Designing a minibinder for 3-phospho-D-glycerate guanylyltransferase

The surface this binder covers is a mostly helical patch of 3-phospho-D-glycerate guanylyltransferase from a Rhodospirillaceae bacterium, where leucines and valines lie among lysines and arginines. The 85-residue minibinder meets it with its first helix, its fourth helix and a loop near its end.

Target sequence: MSVVAIIPVKPFSEGKSRLSKALSHKKRMVLNRTMFLHVLNIALSTKSIEEVIVVSRDPHALDIAEEAGAHAILEEIKSNLNQALDIARKAAKSLNATTILVLPSDLAKINSEDINILLQSIAKHSPSVVIAPDKRLLGTNALLLEPLDAIPFSFGEGSFKKHQEDAGRAGCEISIVKRPNLTFDVDEPNDLFFMENGK

Starting binder: MSEEEREEEREWLRELFLVLVGILSEELIEELEKRRGKEVVEAAEKGELSNEDYEKAISAALDILEEVYEGKLDGDPSFFYRILR

Here is the predicted structure of the unmutated complex.
């Protein structure tokens, strides 16, 4: 089993609307960078993760990824989150990954044990999907796929249900992982999208 | 905002602040305490800060991180230096 972690990162200048009254734009950028560095560090320092891919349109996030030893992938200017993840999945396949773990960049409390529990939840028989929902059971805070193309990506509002439906349709074994550190996120749901009005 | 919504926001702010404290090295925590009060971390751990005080503490922690990144303050965040070495 070869596991590649994928960390999609929107520009540090974007998001954190929940904090816009309390924090200046520049401070929200510092927070975004800080959370990304934490998630990246945890992924890179977890033994069971073979490689880490960072996909972003933000050159600063890509520079950090390369300096840290991750694979930096520039997404297309108008791609949304799920399209950016499709690009990263193709790169993971080129690295001979059998398994991918998608981790949003705002999992401020994630640690290596959380990742190890996700990996241990992979079913004995393929295909397998492991889902960590958000606190409200509406979104997806981690998605583990074995094989890496087991289901399409449907991150966004309602993704917890959508990923389960797609996994069921594809005949996957589905595991739900609920851990405190995986339910704590910093972004509002609309802050998690790579939002351009894509038409 | 309802009383329940205000309390939920306070707990979220507390969790976020304590994450930032965990990122700061001991010398940077001392700088935070200089700016926000010697007992700010202990009070935060006990849930004794108001929403406004959590917001000010979060803001101060981010100021410190920015100053370190810009070379205006000595110190290394516990994870940033290790990940880039």
């Amino acid at each position: 089993m070869s596991v590649v972690a994928i960390i999609p990162v929107k520009p540090f200048s974007e998001g954190k609307s929940r904090l816009s009254k309390a924090l200046s734009h520049k401070k929200r950028m510092v927070l975004n960078r800080t959370m990304f560095l934490h998630v990246l560090n945890i992924a890179l320092s977890t033994k069971s993760i073979e490689e880490v891919i960072v996909v972003s349109r933000d050159p600063h996030a890509l520079d950090i990824a390369e300096e840290a030893g991750a694979h930096a992938i520039l997404e297309e200017i108008k791609s949304n989150l799920n399209q950016a993840l499709d690009i990263a999945r193709k790169a993971a396949k080129s690295l001979n990954a059998t398994t991918i773990l998608v981790l949003p960049s705002d999992l401020a409390k994630i640690n290596s044990e959380d990742i190890n529990i996700l990996l241990q939840s992979i079913a004995k028989h393929s295909p397998s999907v492991v889902i960590a929902p958000d606190k409200r059971l509406l979104g997806t805070n981690a998605l583990l796929l074995e094989p890496l193309d087991a289901i399409p990506f449907s991150f966004g509002e309602g993704s917890f249900k959508k990923h389960q439906e797609d996994a069921g349709r594809a005949g996957c074994e589905i595991s739900i992982v609920k851990r405190p550190n995986l339910t704590f996120d910093v972004d509002e749901p609309n802050d998690l999208f790579f939002m351009e009005n894509g038409k | 905002m309802s009383e329940e919504e205000r309390e939920e926001e306070r707990e979220w702010l507390r969790e976020l602040f304590l994450v930032l404290v965990g990122i700061l090295s001991e010398e940077l925590i001392e700088e935070l305490e200089k700016r926000r009060g010697k007992e700010v971390v202990e009070a935060a751990e006990k849930g004794e800060l108001s929403n406004e005080d959590y917001e000010k503490a979060i803001s101060a922690a981010l100021d410190i991180l920015e100053e370190v990144y810009e070379g205006k303050l000595d110190g290394d965040p516990s994870f940033f230096y290790r990940i880039l070495r």

All structures and binding effects here are computed, and only experiments could confirm them. Each round makes substitutions in the best design so far, initially the starting binder, and they carry forward only where stated.

Round 1. What do W12F and V19T, both in the first helix, mean for binding?

Result: Predicted binding is about the same. Phenylalanine keeps tryptophan's packing against target R18, F184 and V186, but gives up target L19 and a hydrogen bond to the D185 backbone. Threonine, similar in shape to valine, still rests on target A108 and K109.

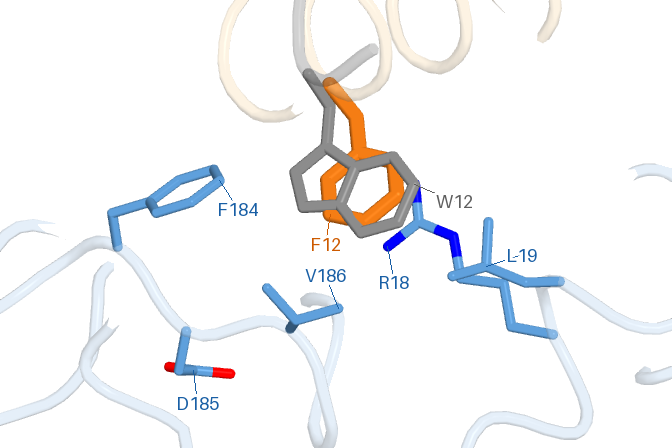
W12F beside target R18, L19, F184 and V186, with the old side chain gray, the new one orange and target residues blue. Throughout, dashed lines are the polar contacts of just the one model drawn; only those that persist from model to model count as bonds in the text.

Round 2. If V19M and I83E were the only changes, would binding stay the same?

Result: Yes, roughly, in the prediction. The longer methionine adds target M35 to its neighbours, while glutamate in the loop loses isoleucine's contact with target A68. The binder shifts on the surface, and gains may offset losses.

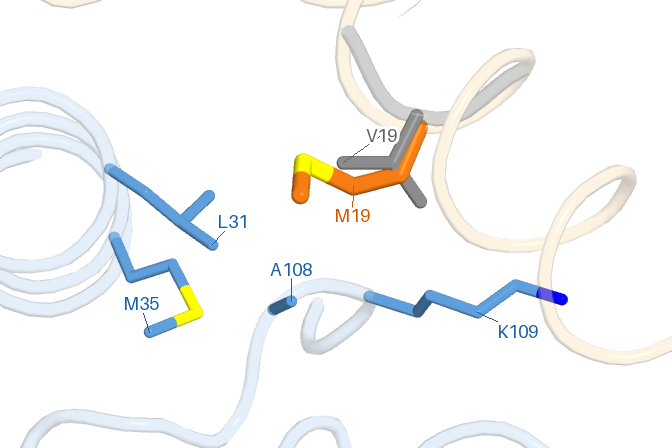
V19M among target L31, M35, A108 and K109.

Round 3. Is binding stronger or weaker with L62F in the fourth helix and F79M in the loop?

Result: Far weaker, by prediction. Binder L62 normally nestles among target L23, K27, V30 and L31, whereas binder F79 only grazes target N41. A rigid ring may not fit the leucine's space, but the variant cannot be placed reliably enough to tell.

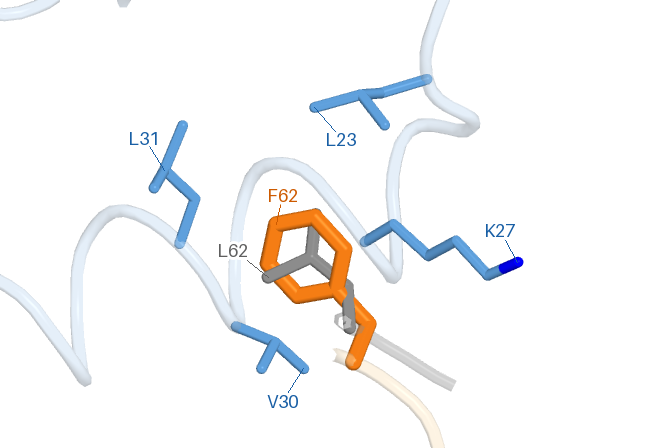
L62F with target L23, K27, V30 and L31.

Round 4. Do W12V and E70Y improve binding, or are they a liability?

Result: They are a predicted liability. Valine merely brushes target F184 where tryptophan packed broadly, and tyrosine ends the fourth-helix glutamate's salt bridge to target K26. Since phenylalanine is tolerated in round 1, position 12 may need a ring, though the lost charge could also matter.

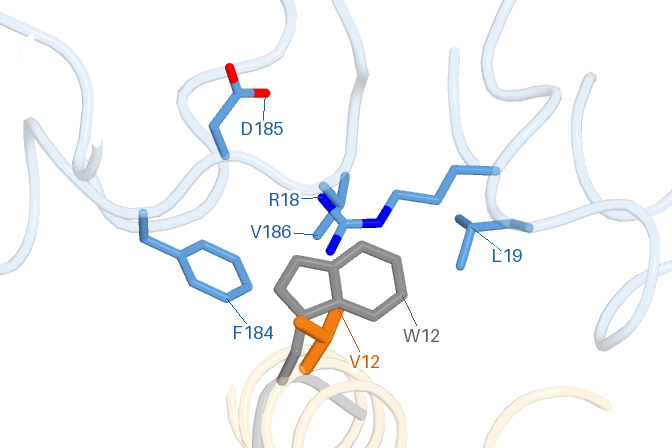
W12V beside target R18, L19, F184 and V186.

Round 5. How do the first-helix substitutions L13F and L16Q affect binding?

Result: Modelled binding falls sharply. The new phenylalanine settles against target L19, but glutamine loses leucine's hold on target L31 and V186. A polar amide is probably a poor match for that greasy spot.

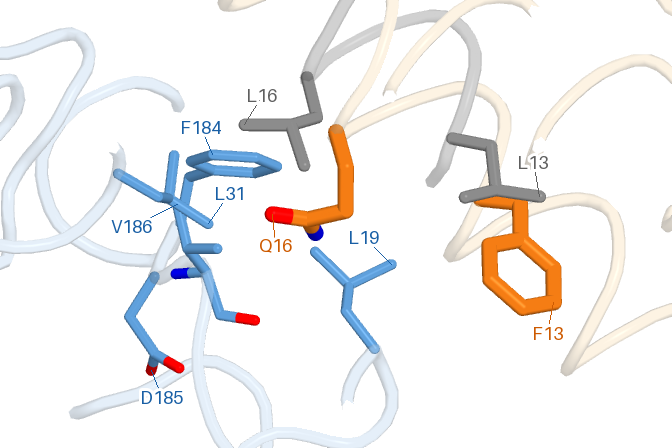
L16Q and L13F near target L19, L31, F184 and V186.

Round 6. Would binding be unchanged with L16Y and I23Q, also in the first helix?

Result: No, it is expected to drop a long way. Tyrosine meets target L19 and V186 but misses L31, while glutamine keeps isoleucine's contact with target T34. Binder I58 also leaves target L23, suggesting that the disturbance reaches the fourth helix.

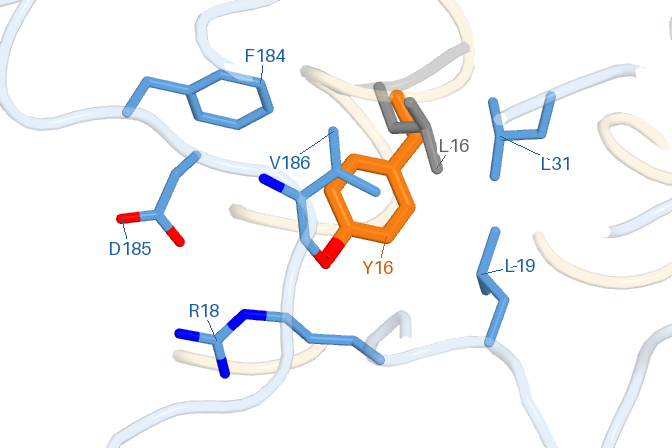
L16Y with target L19, L31 and V186.

Round 7. Which word fits binding with L16E and I23V, stronger or weaker?

Result: Weaker, by a large computed margin. No dependable bound arrangement emerges, so the new contacts are unknown. Burying a charge beside target L31 and V186 is plausibly costly, and valine offers less reach toward target T34.

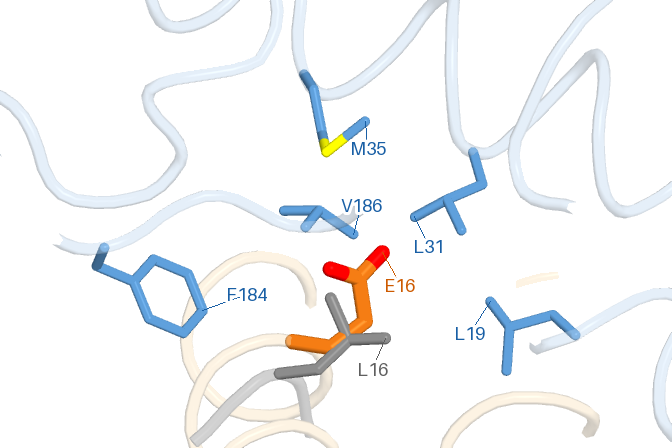
L16E among target L19, L31, M35 and V186.

Round 8. Do V19I and S59N help binding or hurt it?

Result: They hurt predicted binding. Isoleucine adds target F184, and asparagine in the fourth helix keeps serine's hydrogen bond to target K27 while adding one to the A22 backbone. The cost may lie elsewhere, as binder E9 and W12 lose target R18, and binder I58 loses target L23.

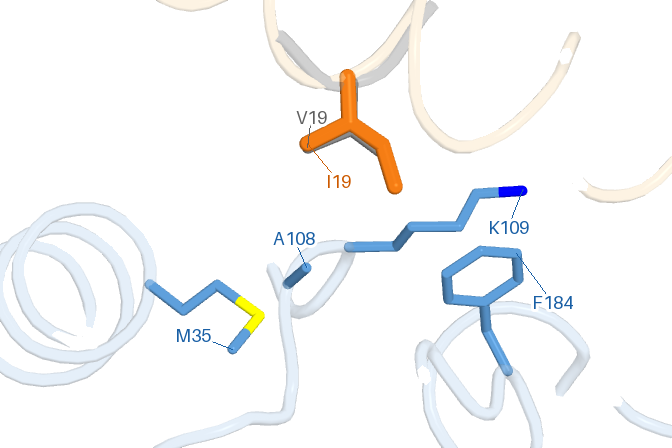
V19I beside target M35, A108, K109 and F184.

Round 9. What happens to binding with L16F and the loop substitution L84F?

Result: Computed binding is greatly reduced. Binder F16 lies against target L31, A108 and F184 but loses V186, and binder F84 only skims target E67. Fourth-helix packing on target L23 and K27 also thins, so being hydrophobic may not be enough at position 16.

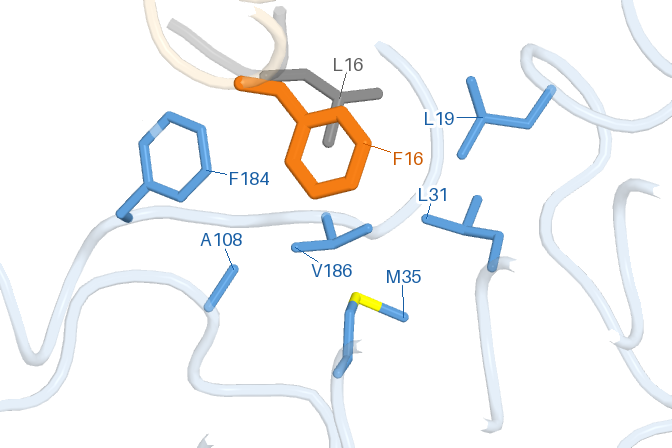
L16F among target L31, A108, F184 and V186.

Round 10. If only S59Y and L62W differed, would binding hold steady?

Result: No, a steep decrease is predicted, with no trustworthy placement of the binder. Both original residues contact target K27, and large rings a turn apart may crowd this stretch of the fourth helix.

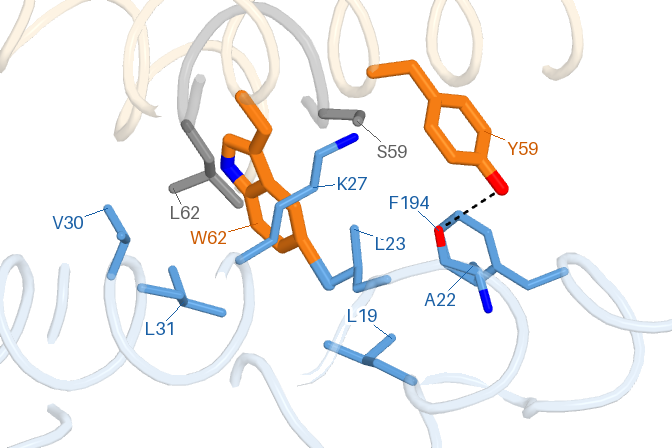
L62W and S59Y near target L23, K27, V30 and L31.

Round 11. Does binding get stronger or weaker with E15R and L20M in the first helix?

Result: Much weaker, as modelled. Arginine still touches target F184 but replaces glutamate's salt bridge to target K109 with a like charge, a possible source of repulsion. Methionine packs more fully against target L31 than leucine does, without rescuing the pair.

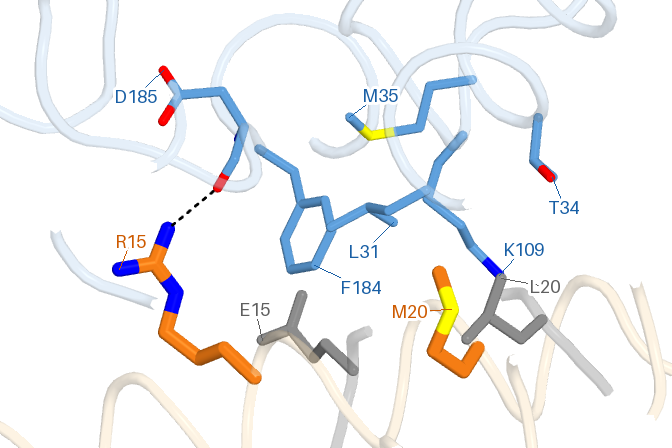
E15R and L20M with target L31, T34, K109 and F184.

Round 12. Are L65N and Y69E in the fourth helix an asset or a liability?

Result: A serious liability for predicted binding. Glutamate trades tyrosine's packing on target R33 for a salt bridge, and asparagine loses leucine's light touch on target V30 and T34. Binder L62 also loses target K27 and V30, so the charge pair seems a poor exchange for nonpolar contact.

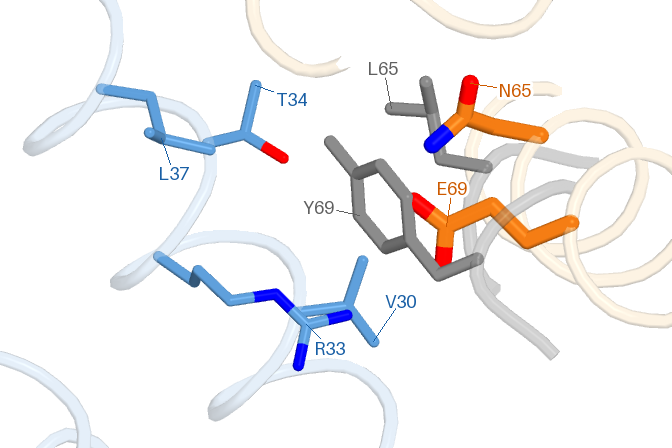
Y69E and L65N beside target V30, R33, T34 and L37.

Round 13. What is the binding consequence of I23Y and R82H?

Result: Predicted binding is enhanced, and both substitutions carry forward. Tyrosine keeps target T34, reaches H38 and hydrogen bonds to the A108 backbone, which isoleucine's side chain cannot do. In the loop, histidine brushes target E67 and A68, where arginine had no lasting contact. These gains apparently outweigh losses that include salt bridges to target R18 and K109.

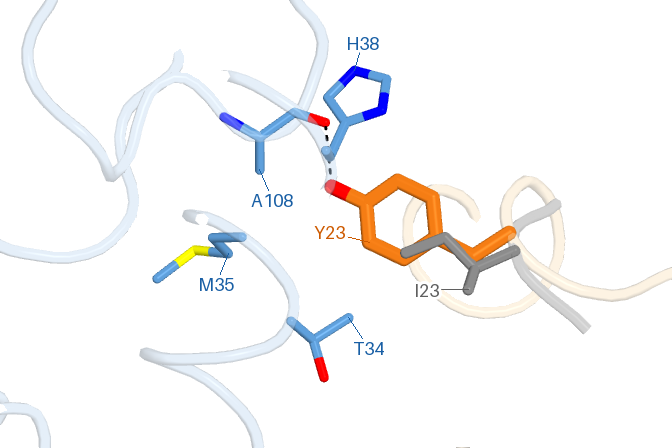
I23Y with target T34, M35, H38 and A108.

Round 14. Would adding W12Y and F79I leave binding as it is?

Result: No, it is computed to increase, and both join the best design so far. Tyrosine preserves tryptophan's packing on target R18, L19 and V186 and adds a hydrogen bond to the V186 backbone. Isoleucine tucks against target T34, L37 and H38, where phenylalanine had no stable contact, and binder H82 gains target N41 and L44. Either substitution, or both, could be responsible.

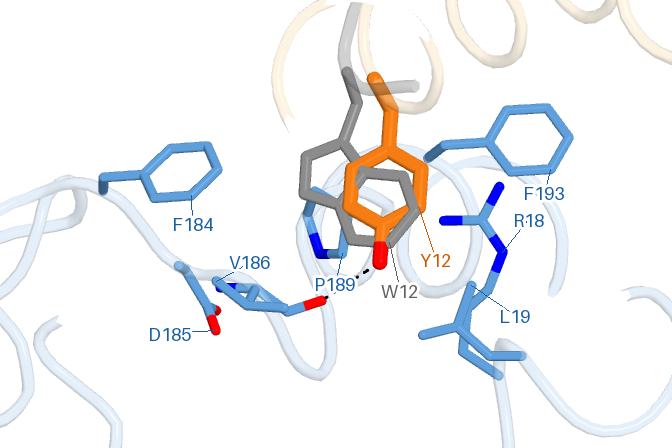
W12Y beside target R18, L19, D185 and V186.

Round 15. Stronger or weaker: how does binding fare with E5H and I79P?

Result: Neither; the prediction is about equal. Position 5, early in the first helix, stays off the target. Proline loses target T34 but retains L37 and H38, so a compact nonpolar residue seems sufficient here.

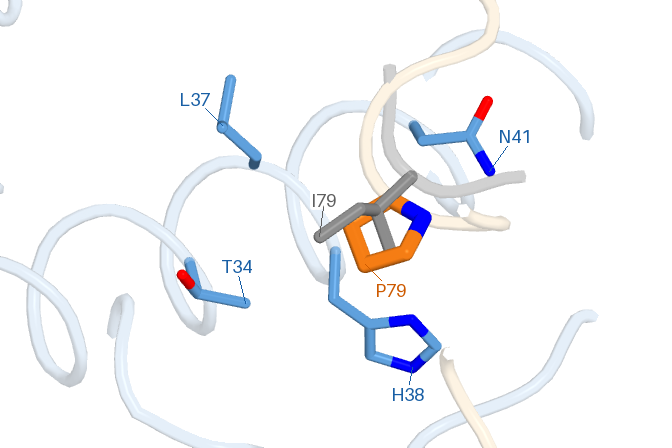
I79P near target T34, L37, H38 and N41.

Round 16. Do E5V and Y23M improve binding or impair it?

Result: Neither; they are modelled as neutral. Valine makes no steady contact, and methionine keeps target T34 and H38 without tyrosine's hydrogen bond. Reaching target H38 may therefore matter more than that bond.

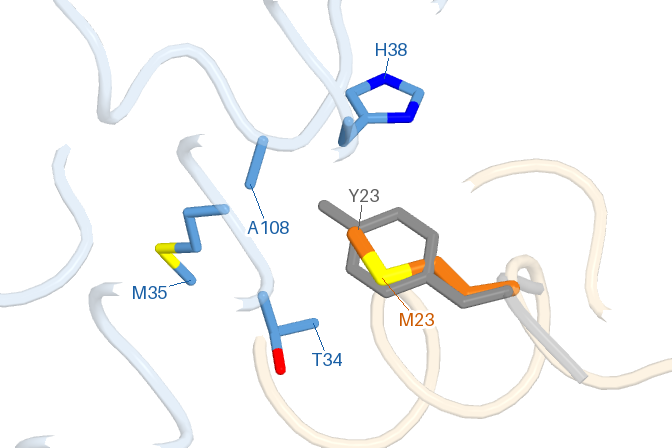
Y23M with target T34, M35, H38 and A108.

Round 17. What do S59Y and Y69E do to binding?

Result: Expected binding is much reduced. Tyrosine leans on target L23 in place of serine's hydrogen bond to K27, while glutamate pairs with target R33 but loses L37. The binder shifts, with its I58 leaving target L23 and its L62 leaving target V30. Both substitutions have appeared in other poor pairs, but neither is tested alone.

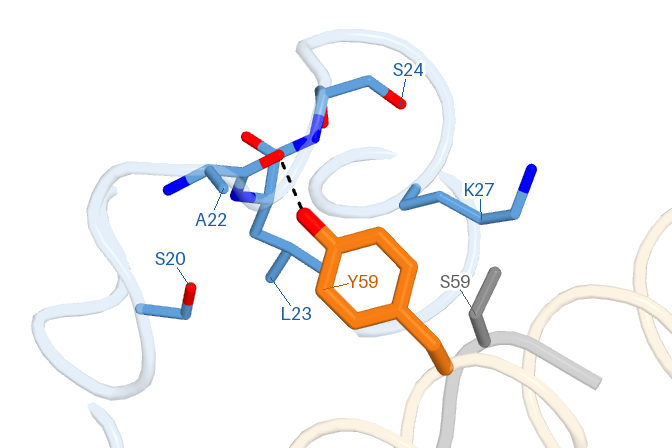
S59Y beside target A22, L23 and K27.

Round 18. With E55R and E66D as the only differences, would binding remain the same?

Result: Yes, approximately, as predicted. Arginine rests on target A22 as glutamate does, suggesting that charge matters little there. Farther along the fourth helix, aspartate keeps target V30 and the R33 salt bridge and adds one to K26, while the first helix loses some contact with target R18 and L19.

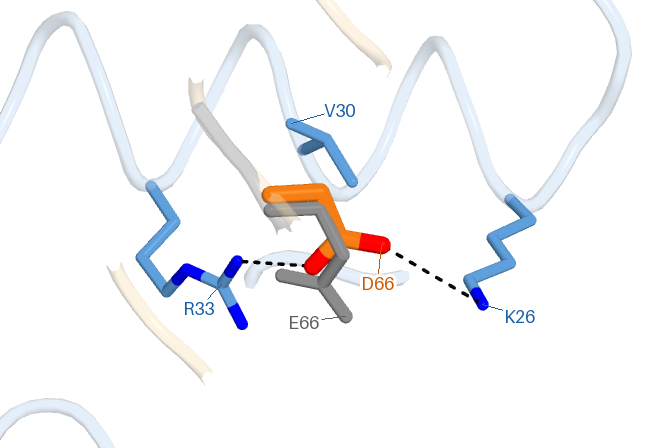
E66D with target K26, V30 and R33.

The best design overall comes from round 14. It carries W12Y, I23Y, F79I and R82H, has a confidently modelled interface and is predicted to bind better than the start.

Final binder: MSEEEREEEREYLRELFLVLVGYLSEELIEELEKRRGKEVVEAAEKGELSNEDYEKAISAALDILEEVYEGKLDGDPSIFYHILR

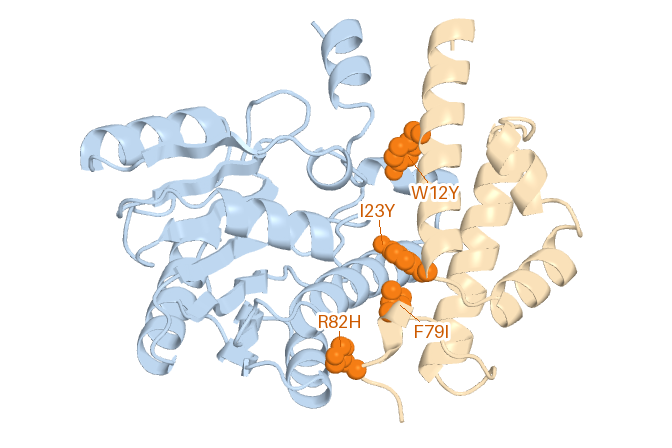
The final complex, with the target pale blue, the binder pale orange and side chains that differ from the start as orange spheres.

What does this target want? With the caution that every substitution was tried in a pair, the predictions favor a core of leucines at binder positions 16 and 62, against the patch around target L31. Around it they favor an aromatic ring at 12, a side chain at 23 long enough to reach target H38, and a compact nonpolar residue at 79 against target L37. They also favor keeping binder E15 opposite target K109, a small serine at 59 beside target K27, and binder L65 and Y69 along the fourth helix.

Binder positions 5, 19 and 55 look more forgiving, and either acid serves at 66. The predictions argue against polar or aromatic residues at 16, rings at 59 or 62, and new polar contacts bought at the expense of existing packing.